The target was a MaoC-like domain-containing protein from Hyphomicrobiales.

Target sequence: MSGAQTDLPVWVFDDFSPGQPLGNFAITLDDAHLDNWTAIYGERKSNESVPAGMLVAAMMEAYLNAAQPRPPGNIHASQKLVFGRSVKAGDKLEAQVSCLSKERRKERGWVTFGVVLSVEGQDVLNGEIRTIWAR

Starting nanobody, numbered sequentially along the chain: QVQLVESGGGLVQAGGSLRLSCAASGYTLDTQVAGWFRQAPGKEREGVAAMHIDFDRFLYADSVKGRFTISRDKGKNTVYLQMDSLKPEDTATYYCAAIVFEDYYEIEYQWGQGTQVTVSS

Every structure and every effect on binding described here was predicted by computer, and none was measured.

The mutant R57Y, in CDR2, ranked better than the start and became the baseline. The starting nanobody had no reliable placement, whereas Y57 lay against target W11 and L22 and hydrogen-bonded to the backbone of P21 and L22. A ring with a hydroxyl probably suited this mix of nonpolar side chains and exposed backbone better than a flexible, charged arginine.

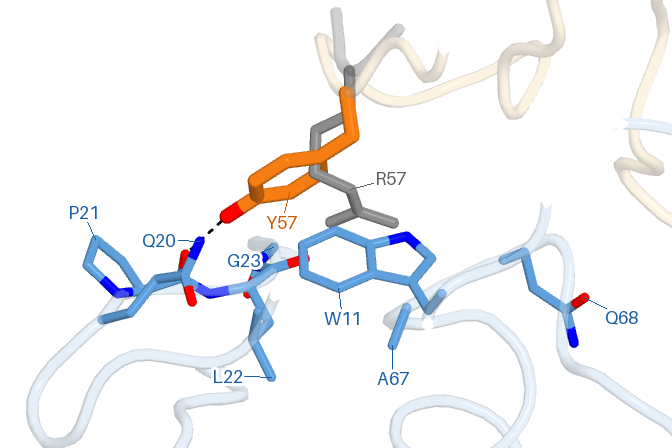
R57Y near target W11, P21 and L22, with the old side chain gray, the new one orange and the target blue. Each close-up shows one of several predicted models, with close polar atoms joined by dashes; the discussion ignores those that don't recur across predictions.

F101Y and E102V, both in CDR3, ranked better and were carried forward. F101 had lacked a consistent contact, but Y101 rested on target F25 and N65. E102 had grazed target Q68 and R70, while V102 found no lasting partner. The nanobody also shifted, losing contacts with target L8, N65 and P69 while its framework R45 and G47 engaged target D7. Neither mutation could be credited alone.

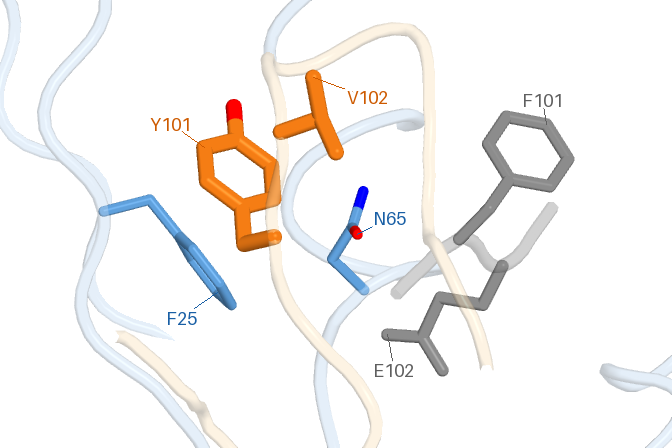
F101Y and E102V beside target F25 and N65, with the old binder superposed.

H52I, in CDR2, ranked far worse. H52 had no regular contact in the baseline, yet the mutant could not be docked convincingly, so the contacts left the loss unexplained.

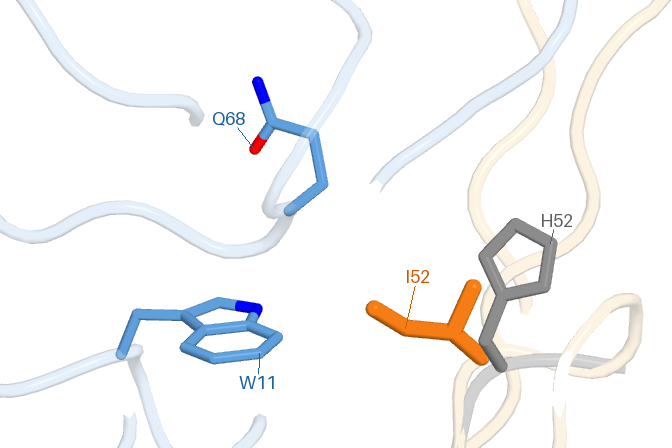
H52I overlaid near target W11 and Q68.

Pairing H52I with I107W in CDR3 also ranked far worse. I107 had only brushed target N65 and Q68, and the mutant had no dependable binding mode. Since H52I alone did similar damage, this said little about tryptophan.

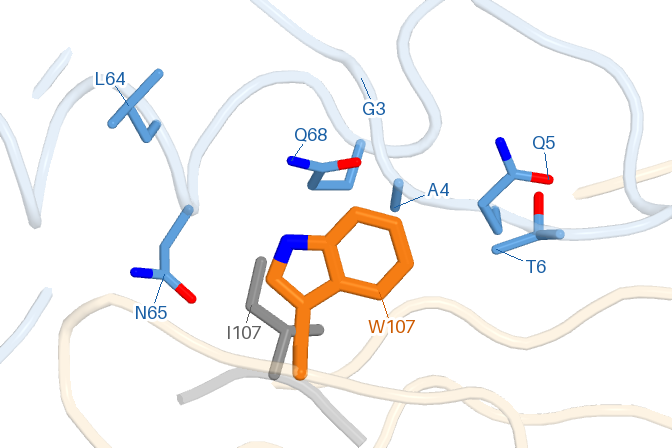
I107W overlaid near target A4, L64, N65 and Q68.

D54Q, Y104G and Y105F together left the ranking about level, and the baseline stayed. Q54 came just within reach of target N24, and position 104 skimmed target E61 with or without its ring. F105 traded a faint touch on E61 for packing against target L64, and Y101 gained a hydrogen bond to the target's N65 backbone, with no net benefit.

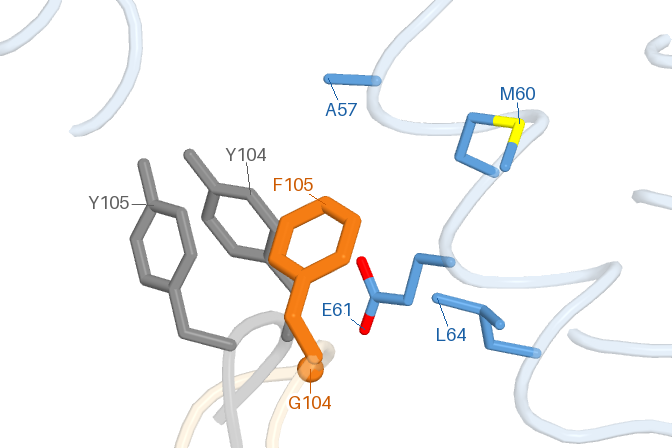
Y104G and Y105F near target A57, M60, E61 and L64, with the old binder superposed.

The combination of L59I, Y101S and I107L ranked far worse, and its placement was uncertain. L59 had nestled against target P9, V10, W11 and D15, Y101 had covered F25 and N65, and I107 had been marginal. Moving the branch point at 59 or removing the ring at 101 could each have spoiled the fit.

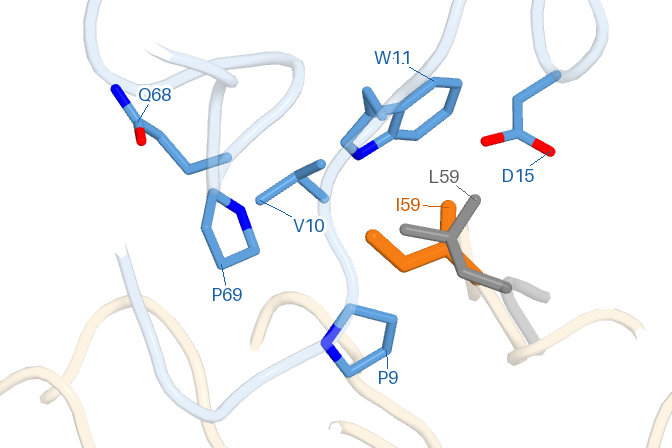
L59I beside target P9, V10, W11 and D15.

With F55I and Y105F, the mutant ranked far worse. F55 had spanned the target from P21 to N24, while the smaller I55 reached only L22 and G23. F105 lost the tyrosine's slight contact with target E61, and I99 left target T6. Reduced coverage may have mattered in this background.

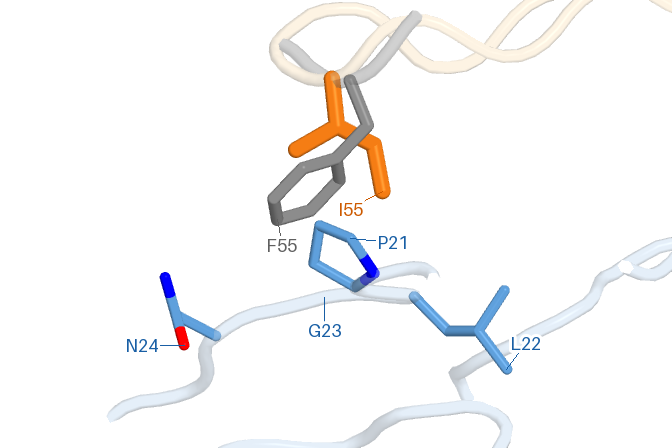
F55I against target P21, L22, G23 and N24.

A CDR3 mutant carrying I99L, Y105F and I107W ranked better and became the baseline. L99 kept the isoleucine's contacts with target T6 and P69 and added A4. Positions 105 and 107, previously peripheral, now packed on the target: F105 on M1 and L64, and W107 on A4, L64 and Q68. F55 also reached target F25. Broader nonpolar contact around L64 plausibly helped, though no mutation was isolated.

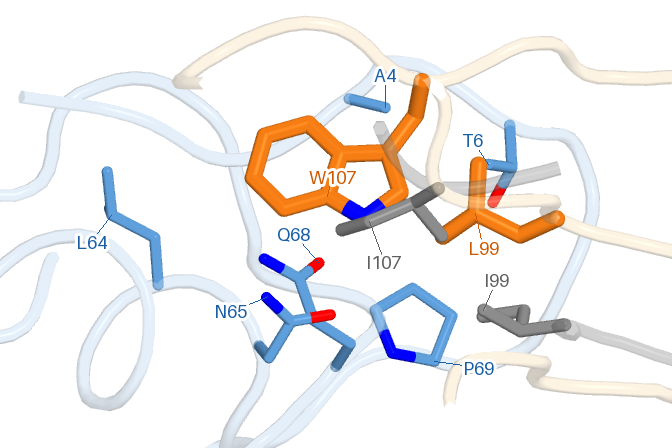
I99L and I107W among target A4, T6, L64, Q68 and P69.

Y101F with Y109W ranked far worse and gave no trustworthy complex. In the current baseline, Y101 hydrogen-bonded to target E61 and packed on E61 and N65. Y109 lay along target T6 to L8, hydrogen-bonding to both the side chain and backbone of D7. Both hydroxyls were removed, so lost polar anchoring was a reasonable suspect, as was the extra bulk at 109.

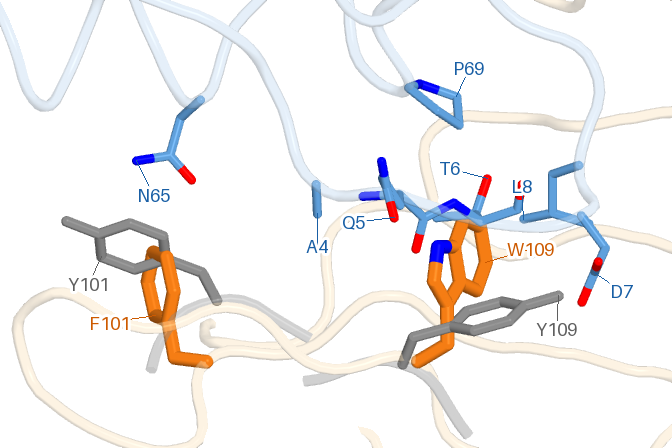
Y101F and Y109W overlaid near target T6, D7, L8 and N65.

T31N, in CDR1, ranked about the same and was set aside. N31 touched target F25 where T31 had no stable partner, but that contact brought no clear advantage.

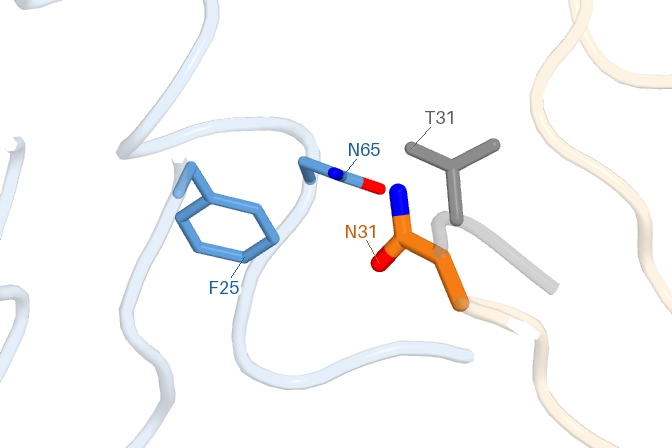
T31N near target F25 and N65.

V33I and Y104G also made little difference to the ranking. V33 had contacted target Q68 and P69, and I33 kept only Q68. Glycine gave up Y104's packing on target A57, M60 and E61. Gains by F55, Y57 and F105 may have offset these and other losses, and the baseline remained.

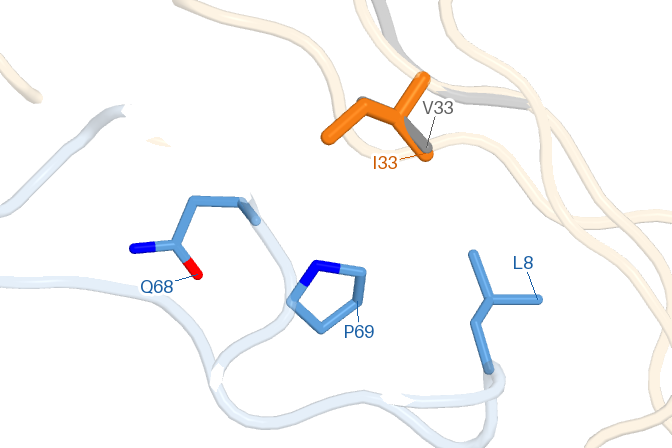
V33I near target L8, Q68 and P69, with the old binder superposed.

T31N combined with F55I ranked better, and both were retained. N31 now hydrogen-bonded to the backbone of target N24, while I55 sat on P21 and G23 instead of the phenylalanine's G23 to F25. Y57 and F105 gained packing as Y101 and Y104 lost some. T31N alone had been neutral and F55I had appeared in a losing mutant, so the smaller residue at 55 perhaps helped by letting the asparagine reach the target's strand.

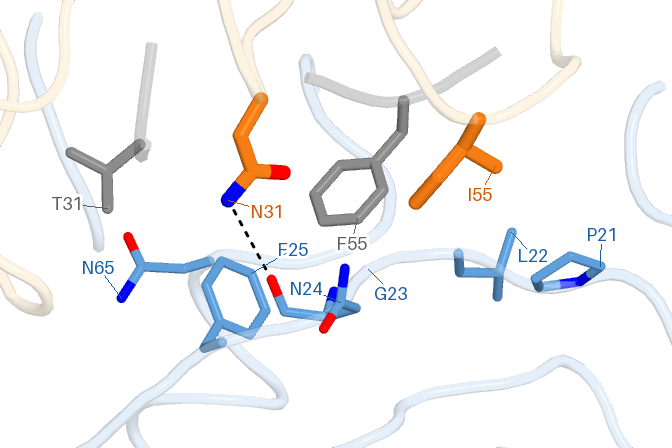
T31N and F55I along target P21 to F25.

The triple mutant I55V, L99N and Y104I ranked far worse, with no credible docking. I55 had touched target P21 and G23, L99 had touched T6, and Y104 no longer had a consistent partner. Shortening one hydrophobic contact and making another polar were likely costs, but could not be separated.

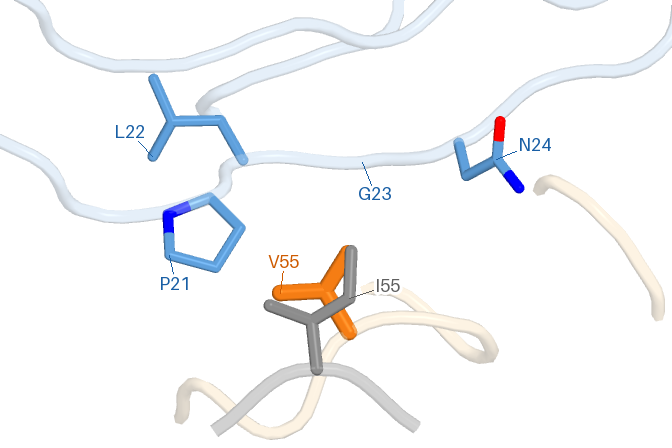
I55V beside target P21, L22, G23 and N24.

A50W, Y57G and F105Y likewise ranked far worse, leaving the placement unresolved. A50 had fitted against target L8, and F105 against E61. Y57 had packed on target W11 and L22 and hydrogen-bonded to the Q68 backbone. Glycine erased the side chain that first gave a defined complex, and tryptophan may have crowded L8.

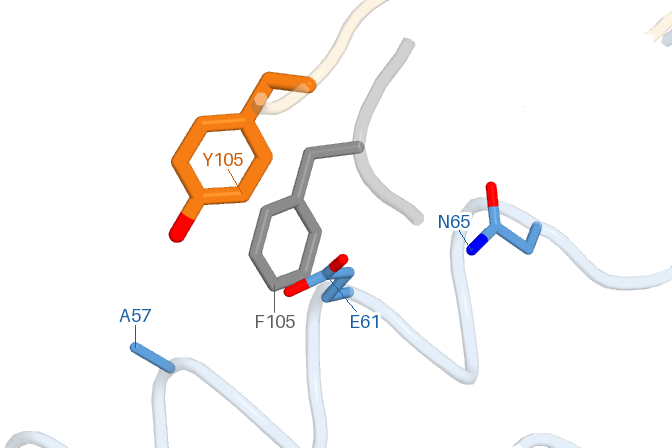
F105Y near target A57, E61 and N65.

H52I, D54Q, F58A and D103G together ranked better and were kept. None of the replaced residues had held a lasting contact. Now I52 packed on target W11, and Q54 lay on G23 and N24, hydrogen-bonding to the N24 backbone. A58 and G103 remained without partners. I55 also reached target W11, Y57 bonded to the D15 backbone and framework F37 packed on L8, while R45 and G47 released D7. Given its earlier losses, I52 apparently depended on the surrounding mutations.

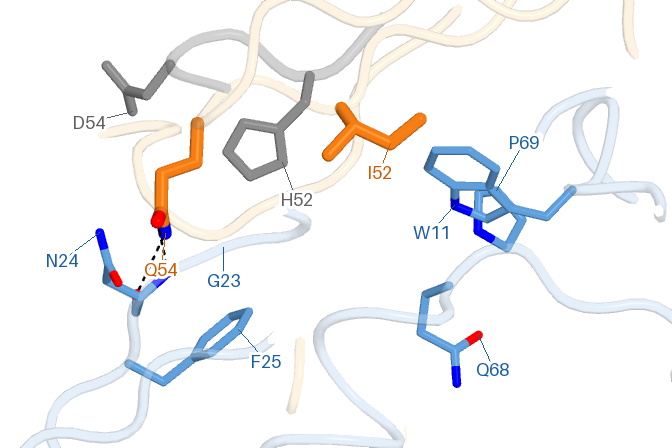
H52I and D54Q near target W11, G23 and N24.

This mutant was the best overall, ranking far better than the start, with a confidently predicted interface.

Final sequence: QVQLVESGGGLVQAGGSLRLSCAASGYTLDNQVAGWFRQAPGKEREGVAAMIIQIDYALYADSVKGRFTISRDKGKNTVYLQMDSLKPEDTATYYCAALVYVGYFEWEYQWGQGTQVTVSS

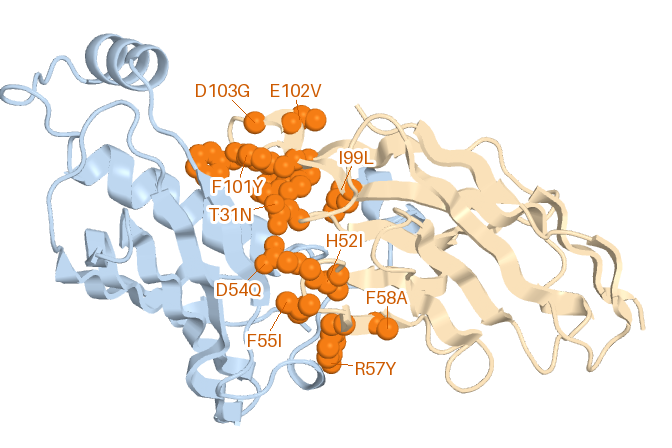
The whole final complex, with the target pale blue, the nanobody pale orange and side chains changed from the start as orange spheres.

The predictions favored a hydrophobic CDR2 cluster around target W11, made of I52, I55, Y57 and L59, with Y57 and the amide of Q54 also hydrogen-bonding to target backbone. They favored CDR3 aromatics across the target from A57 to Q68: Y101 bonding to E61, F105 covering M60 and L64, and W107 packing on L64 and bonding to N65. Aliphatic V33 and L99 met target Q68 and P69, while F37, the small A50 and Y109 surrounded target L8.

The changes to avoid, judging from mutants that carried several at once, were removing the ring at 57 or 101, replacing the tyrosines at 101 and 109 together, enlarging 50, altering the branching at 59, shrinking 55 to valine and making 99 polar. Isoleucine at 52 or 55 was favored only in certain combinations, and an added contact did not by itself improve predicted binding.